Researcher: The surface this antibody Fv covers mixes basic side chains with hydrophobic patches, across helices, strands and loops of a DUF5655 domain-containing protein from Nostocales.

The target is: MAFTLTNSGWYEQELIEEFTTIVNQSFPEVGRLLKYCSVQLVQSFREQSHVHFVPYIVIYCPNHVFLSVRAQISVFRQVVKYIGLAEVICLNASRLLQDPKSRLKQDNPQLWLELQWIIAESANIQ

The starting binder is: VH: QVQLQESGAGLVKPSETLSLTCGVAGGSISGYWWSWIRQPPGKGLEWIGEIDDRGTTYYNPSLKSRVTISVDTSKSQFSLKLSSVTAADTAVYYCAREDSNYILYNPFDYWGQGTLVTVSS VL: DIQMTQSPSILSASVGDRVTITCRASQSILFYLAWYQQKPGKAPTLVIYDADRLQSGVPSRFSGTESGTEFTLTISSLQPDDFATYYCQQSYELPYTFGQGTKLEIK

Computed backbone of the complex, before any changes:
Amino acid sequence: MAFTLTNSGWYEQELIEEFTTIVNQSFPEVGRLLKYCSVQLVQSFREQSHVHFVPYIVIYCPNHVFLSVRAQISVFRQVVKYIGLAEVICLNASRLLQDPKSRLKQDNPQLWLELQWIIAESANIQ
Amino acid sequence: QVQLQESGAGLVKPSETLSLTCGVAGGSISGYWWSWIRQPPGKGLEWIGEIDDRGTTYYNPSLKSRVTISVDTSKSQFSLKLSSVTAADTAVYYCAREDSNYILYNPFDYWGQGTLVTVSS
Amino acid sequence: DIQMTQSPSILSASVGDRVTITCRASQSILFYLAWYQQKPGKAPTLVIYDADRLQSGVPSRFSGTESGTEFTLTISSLQPDDFATYYCQQSYELPYTFGQGTKLEIK
Repeated sequence: MAFTLTNSGWYEQELIEEFTTIVNQSFPEVGRLLKYCSVQLVQSFREQSHVHFVPYIVIYCPNHVFLSVRAQISVFRQVVKYIGLAEVICLNASRLLQDPKSRLKQDNPQLWLELQWIIAESANIQ
Repeated sequence: QVQLQESGAGLVKPSETLSLTCGVAGGSISGYWWSWIRQPPGKGLEWIGEIDDRGTTYYNPSLKSRVTISVDTSKSQFSLKLSSVTAADTAVYYCAREDSNYILYNPFDYWGQGTLVTVSS
Repeated sequence: DIQMTQSPSILSASVGDRVTITCRASQSILFYLAWYQQKPGKAPTLVIYDADRLQSGVPSRFSGTESGTEFTLTISSLQPDDFATYYCQQSYELPYTFGQGTKLEIK
């Protein structure tokens, strides 16, 4: 089954905002890193032994902050557990945009544009 | 549950073409990458190549001139052809599913049982 | 091509032991590493993906770690079902490549 990132309803946006608010309040240095990133809520069919969709967080990072953000994975896992989400994943946005296997532009053009934008903003802030 | 099953001739003569088919049951072909991987007897694993549901292929450069992978989504099947075989191509051949995309990288979460292909006169 | 080198080639251990298998990549592959278990006459099965994430249905005694280009698979308390050959595999770039394998056998 293909994963779908859709334009979030108010409920999904509330969860993203709760995640980022807790990170910013409880871990402000980590929150500074998230400003470079696109934080998305994804419904996943990853429970291989059970057929159900589990919402989780994906943090898409420009290359220059990716390792720093990934190094904070234990913080993100703690926060998602606290708000009742199962999983958080950090992905390199710069790599995904250049990877023809991702099929990002074809399968999720809205996310493709979002990742283009965060990389462009990251270069300008330099 | 997704199940993969290899089929094809187990004995191939040198210089001929090895031909295998992988049937996919219990799940969709779409949304995944489908690989062929081989293991010579008593040795390690070698990735041969992969295909997606739209027919896009990637091949191991060491084999690229001899490999063709194709997909038939209406039959839920994909196939391998390896031309000009020699004894070095004797191996167990596996088909496998790769769940790698813009959300996660999860290679080879399902494998076929494998089929031995022997290249011999 | 990225070379994956496993150590040891053979590991002898007893039921209940904590065992660690090491895999080294010839260059950075970030977290794009999987571990497979293979029993004689059977296909490999996925144990760990993304370097440290447990595949669904795999017992929690299995764990993975990464440090630079070195990756480990740890079994905290070895069970009879765990005697097998283990392979690491990088998915950072094509062609995908596997380690040469580590055979875990009963002492």

Modeller: Every structure here is a computed model, and every binding outcome a prediction rather than a measurement. Numbering is sequential along each chain, and residues without a heavy-chain or light-chain label are the target's.

Researcher: Heavy-chain Tyr105 grazes target Leu91 and Arg95, and light-chain Leu94 grazes Lys101. Is heavy-chain Y105E/light-chain L94T expected to enhance or reduce affinity?

Modeller: It is expected to do neither, so the start remains the running best. Neither new residue holds a contact, though heavy-chain Leu104 gains one with Ile89. The original contacts probably matter little.

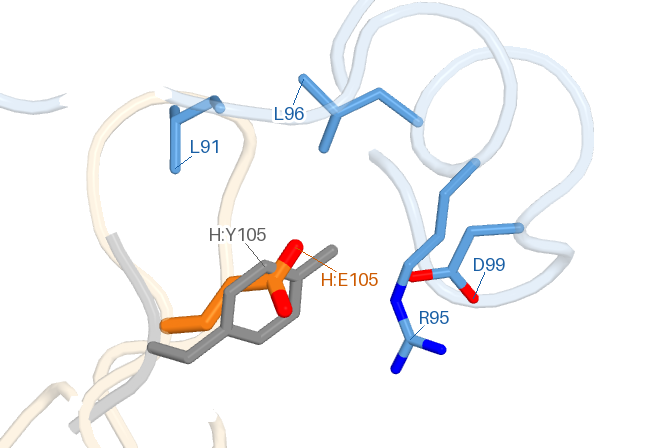
Heavy-chain Y105E near Leu91 and Arg95, with the old side chain gray, the new one orange and target residues blue. These views use one predicted model apiece and draw its polar contacts as dashes; the text goes by what most predictions agree on, which may be fewer bonds.

Researcher: Heavy-chain Asn101 only brushes Leu96, as heavy-chain Tyr105 does Leu91 and Arg95. Should heavy-chain N101D/Y105T be considered a downgrade?

Modeller: No, a predicted upgrade, and both replacements carry forward. Heavy-chain Asp101 hydrogen-bonds to Ser102 and the Arg103 backbone, while heavy-chain Thr105 skims Leu91. Aspartate is a good hydrogen-bond acceptor, and the new bonds plausibly outweigh repulsion from nearby target Asp99.

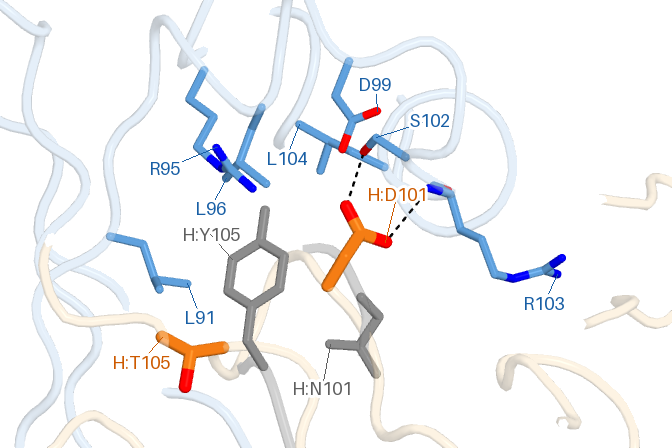
Heavy-chain N101D/Y105T with target Leu91, Asp99, Ser102 and Arg103.

Researcher: Heavy-chain Ser30 has no lasting contact, and heavy-chain Glu98 forms a salt bridge with Lys101. Is heavy-chain S30I/E98G going to bind worse?

Modeller: Yes, far worse in the prediction. Neither new residue engages the target, the binder shifts, and hydrogen bonds to Ser102 and Tyr60 disappear. Removing a charge partner of Lys101 is the likelier cause.

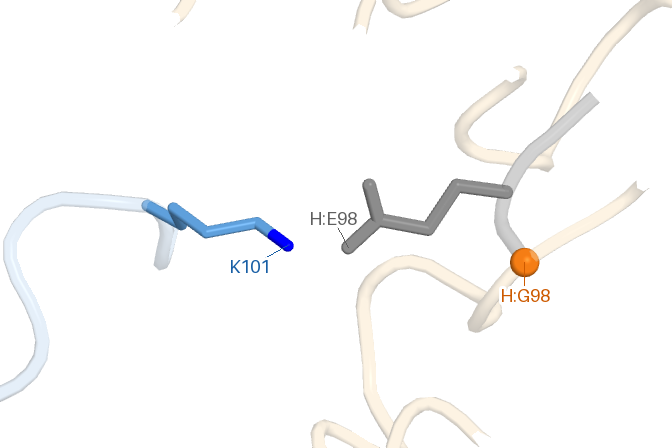
Heavy-chain E98G beside target Lys101.

Researcher: Heavy-chain Arg54 hydrogen-bonds to Gln106 and light-chain Arg53 pairs with Glu87, but they sit near the like charges of Arg103 and Arg77, respectively. I need a binder at least as good as the running best. Does heavy-chain R54G/light-chain R53Y clear that bar?

Modeller: No, it is predicted to fall far short. Its placement is too uncertain to describe new contacts. The arginines' favorable interactions may outweigh their repulsions, though either replacement could be responsible.

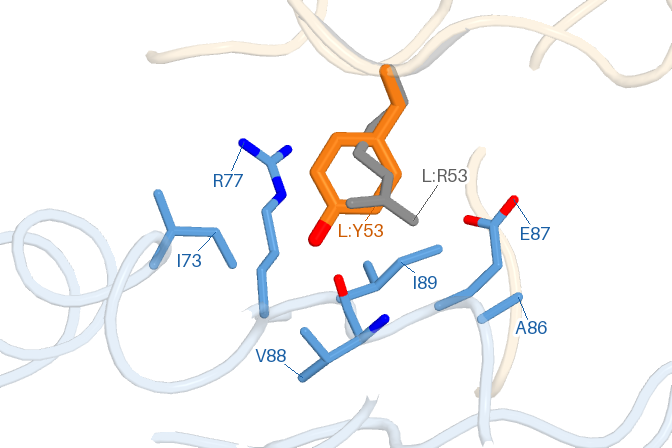
Light-chain R53Y, laid onto the earlier design's pose, near target Arg77 and Glu87.

Researcher: Heavy-chain Leu104 rests against Arg46, while light-chain Tyr92 lies against Arg95 and bonds to it through the backbone. Is heavy-chain L104Y/light-chain Y92D a stronger binder?

Modeller: No, it is modelled as weaker. Light-chain Asp92 gains a salt bridge with Arg95, but heavy-chain Tyr104 only skims Tyr56, Ile89 and Leu91, and heavy-chain Ile103 loses its backbone bond to Tyr56. The added charge pair apparently cannot repay the lost packing and hydrogen bonds.

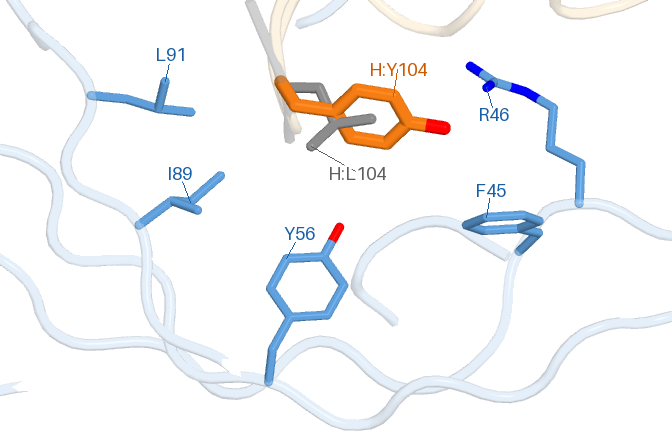
Heavy-chain L104Y among target Arg46, Tyr56, Ile89 and Leu91.

Researcher: Light-chain Phe31 packs against Phe66 and Arg70, and light-chain Tyr32 against Arg95, with a hydrogen bond too. Is light-chain F31S/Y32S expected to enhance or reduce affinity?

Modeller: It is expected to reduce it greatly. Light-chain Ser32 keeps that bond, but light-chain Ser31 hardly reaches Phe66, and the binder moves, losing its hold on Ser102. Serines probably cannot replace the broad packing surfaces of the rings.

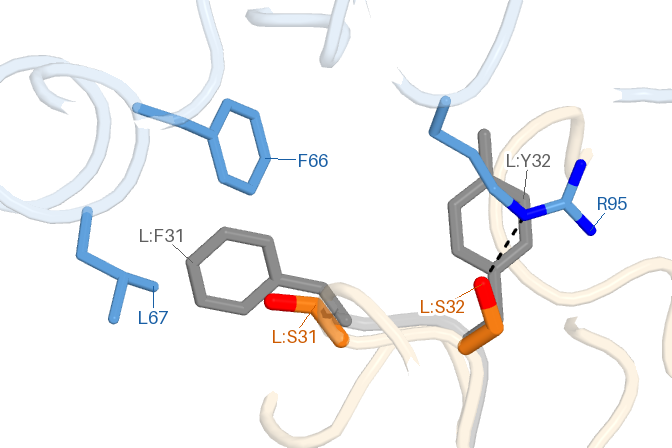
Light-chain F31S/Y32S near target Phe66, Leu67 and Arg95, with the old binder laid onto the new pose.

Researcher: Heavy-chain Tyr58 lies against Lys101, and light-chain Leu30 brushes Phe66 and Leu67. Is heavy-chain Y58N/light-chain L30D a downgrade from the running best?

Modeller: No, a computed upgrade, and it becomes the running best. Heavy-chain Asn58 only grazes Lys101, while light-chain Asp30 settles against Phe66. These contacts do not clearly explain the gain, though an acid may suit this basic surface.

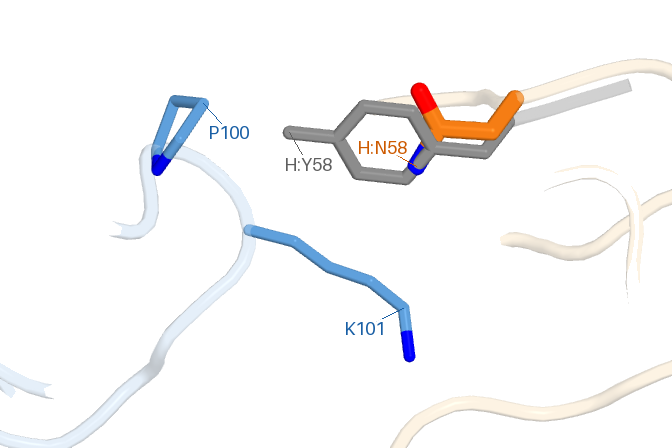
Heavy-chain Y58N beside target Pro100 and Lys101.

Researcher: Heavy-chain Asp99 skims Arg46, while heavy-chain Ile103 contacts Val42 and makes a backbone bond to Tyr56. Is heavy-chain D99S/I103M going to bind worse?

Modeller: Yes, it is predicted to be worse. Heavy-chain Ser99 holds no contact, and heavy-chain Met103 keeps Val42 but lacks the Tyr56 bond, although light-chain Tyr49 now meets Arg46. Branched isoleucine may steady the loop better than flexible methionine.

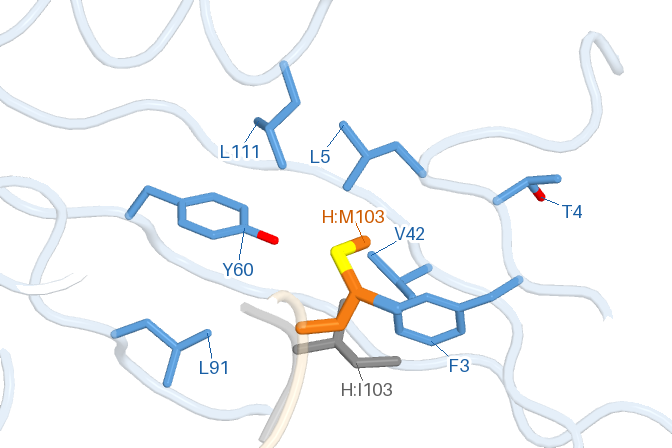
Heavy-chain I103M among target Val42, Tyr60, Leu91 and Leu111.

Researcher: Heavy-chain Asp101 bonds to Ser102 and Arg103, and heavy-chain Pro107 has no stable contact. Does heavy-chain D101N/P107G at least match the running best?

Modeller: No, its predicted binding falls far short. Neither new residue holds the target, and the binder shifts, losing the Tyr60 bond. That fits a preference for aspartate, although exchanging rigid proline for glycine could also loosen the loop.

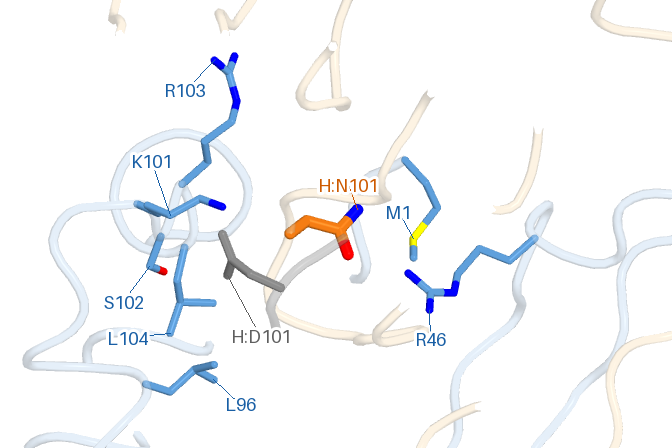
Heavy-chain D101N near target Leu96, Ser102 and Arg103.

Researcher: Heavy-chain Tyr32 brushes Arg103, and heavy-chain Arg97 sits near the similarly charged Arg46. Is heavy-chain Y32L/R97S a stronger binder?

Modeller: No, it is computed to be weaker. Heavy-chain Leu32 grazes Phe45, heavy-chain Ser97 has no steady partner, and heavy-chain Trp33 loses its bond to the Lys101 backbone. Other contacts appear, so the cause is unclear; the old residues may support the loops' shape.

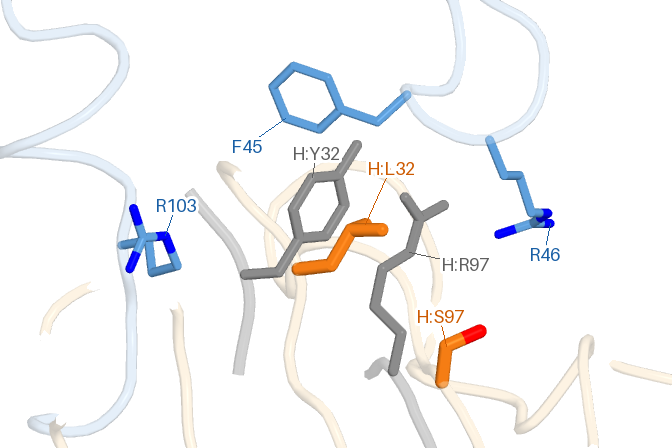
Heavy-chain Y32L/R97S with target Phe45, Arg46 and Arg103.

Researcher: Heavy-chain Asn58 lightly touches Lys101, and light-chain Tyr96 hydrogen-bonds to it. Is heavy-chain N58E/light-chain Y96D expected to enhance or reduce affinity?

Modeller: It is expected to reduce it, despite new packing elsewhere on Tyr56 and Leu67. Neither acid engages Lys101. Aspartate is probably too short to reach where tyrosine does, and that lysine already has acidic partners.

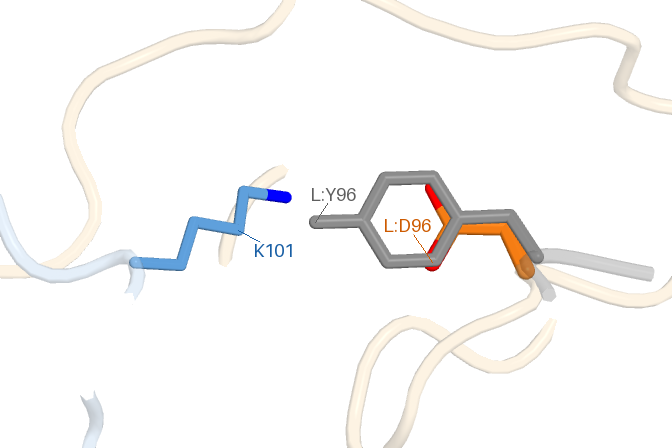
Light-chain Y96D beside target Lys101.

Researcher: Heavy-chain Gly26 makes no lasting contact, while light-chain Asp52 forms salt bridges with Arg70 and Arg77. Should heavy-chain G26S/light-chain D52Q be considered a downgrade?

Modeller: Yes, a large predicted downgrade. Heavy-chain Ser26 stays unengaged, light-chain Gln52 merely brushes Arg77, and the binder repositions. Light-chain Asp30 picks up Arg70, but that apparently cannot substitute for an acid placed to hold both arginines.

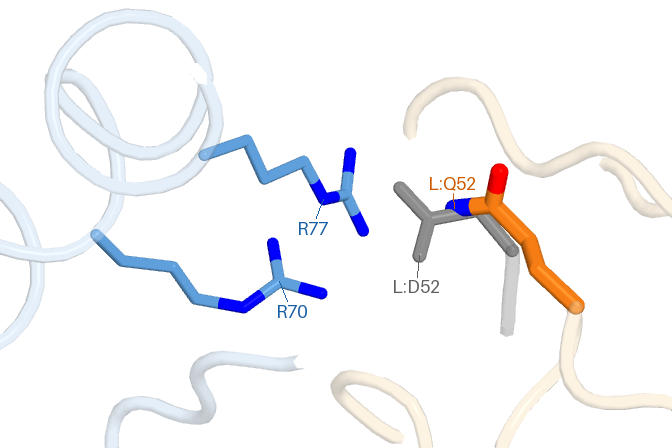
Light-chain D52Q with target Arg70 and Arg77.

Researcher: Heavy-chain Asp101 holds Ser102 and Arg103. Heavy-chain Tyr102 nestles against Leu96, Arg103, Leu104 and Asp107, with a backbone bond to Tyr60. Is heavy-chain D101T/Y102V going to bind worse?

Modeller: Yes, worse as modelled. The pose changes, heavy-chain Thr101 disengages, and heavy-chain Val102 only skims Tyr60 and Leu91. Lost hydrogen bonds and lost aromatic packing may both contribute.

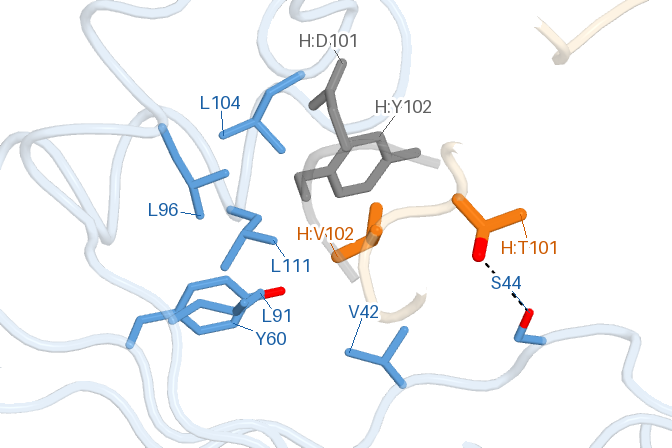
Heavy-chain D101T/Y102V among target Tyr60, Leu91, Leu96 and Leu104.

Researcher: Heavy-chain Trp33 lies against Lys101 and Arg103 and bonds to the Lys101 backbone, while heavy-chain Asp101 holds Ser102 and Arg103. Does heavy-chain W33Y/D101P meet the bar of the running best?

Modeller: No, it is predicted to fall far short. Heavy-chain Tyr33 preserves the tryptophan's contacts, but heavy-chain Pro101 just grazes Leu96 and Arg103, and the binder shifts, losing the Tyr60 bond. Proline seems the likelier cause, since it restricts the backbone and its side chain cannot hydrogen-bond.

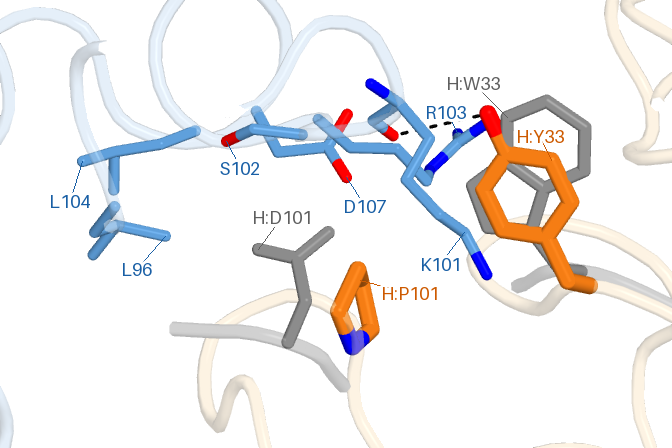
Heavy-chain W33Y/D101P near target Lys101, Ser102 and Arg103.

Researcher: Which design is best overall?

Modeller: The one carrying heavy-chain Y58N/N101D/Y105T and light-chain L30D. It is predicted to bind far better than the start, with a confidently modelled interface.

Its sequence is: VH: QVQLQESGAGLVKPSETLSLTCGVAGGSISGYWWSWIRQPPGKGLEWIGEIDDRGTTNYNPSLKSRVTISVDTSKSQFSLKLSSVTAADTAVYYCAREDSDYILTNPFDYWGQGTLVTVSS VL: DIQMTQSPSILSASVGDRVTITCRASQSIDFYLAWYQQKPGKAPTLVIYDADRLQSGVPSRFSGTESGTEFTLTISSLQPDDFATYYCQQSYELPYTFGQGTKLEIK

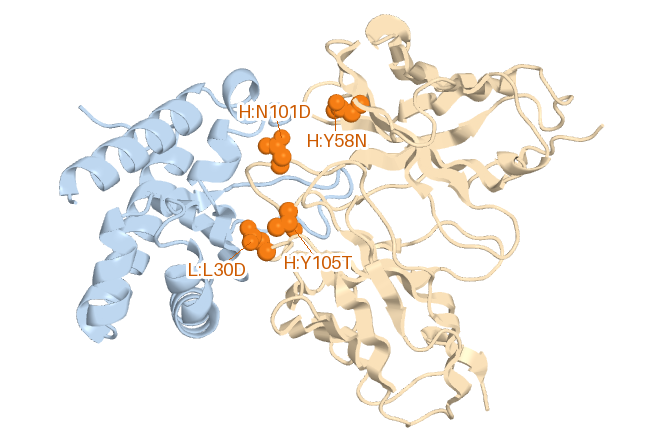
The final complex, with the target pale blue, the binder pale orange and side chains that differ from the start as orange spheres.

Researcher: What does this target want from a binder?

Modeller: Because the replacements come in pairs, individual roles are inferences. The predictions favor well-placed acids: heavy-chain Asp101 at Ser102 and Arg103, heavy-chain Glu98 at Lys101, and light-chain Asp52 at Arg70 and Arg77. Heavy-chain Glu50, Asp52 and Asp53 add salt bridges but remain untested.

They also favor aromatics: heavy-chain Tyr102 against Leu96 and Leu104, light-chain Phe31 against Phe66, light-chain Tyr32 and Tyr92 at target Arg95, and light-chain Tyr96 reaching Lys101. Branched, hydrophobic heavy-chain Ile103 suits the Val42 patch.

They argue against shrinking those rings, trading them for acids merely because a positive charge is near, neutralizing the anchoring acids, or removing the binder's arginines solely to relieve repulsion.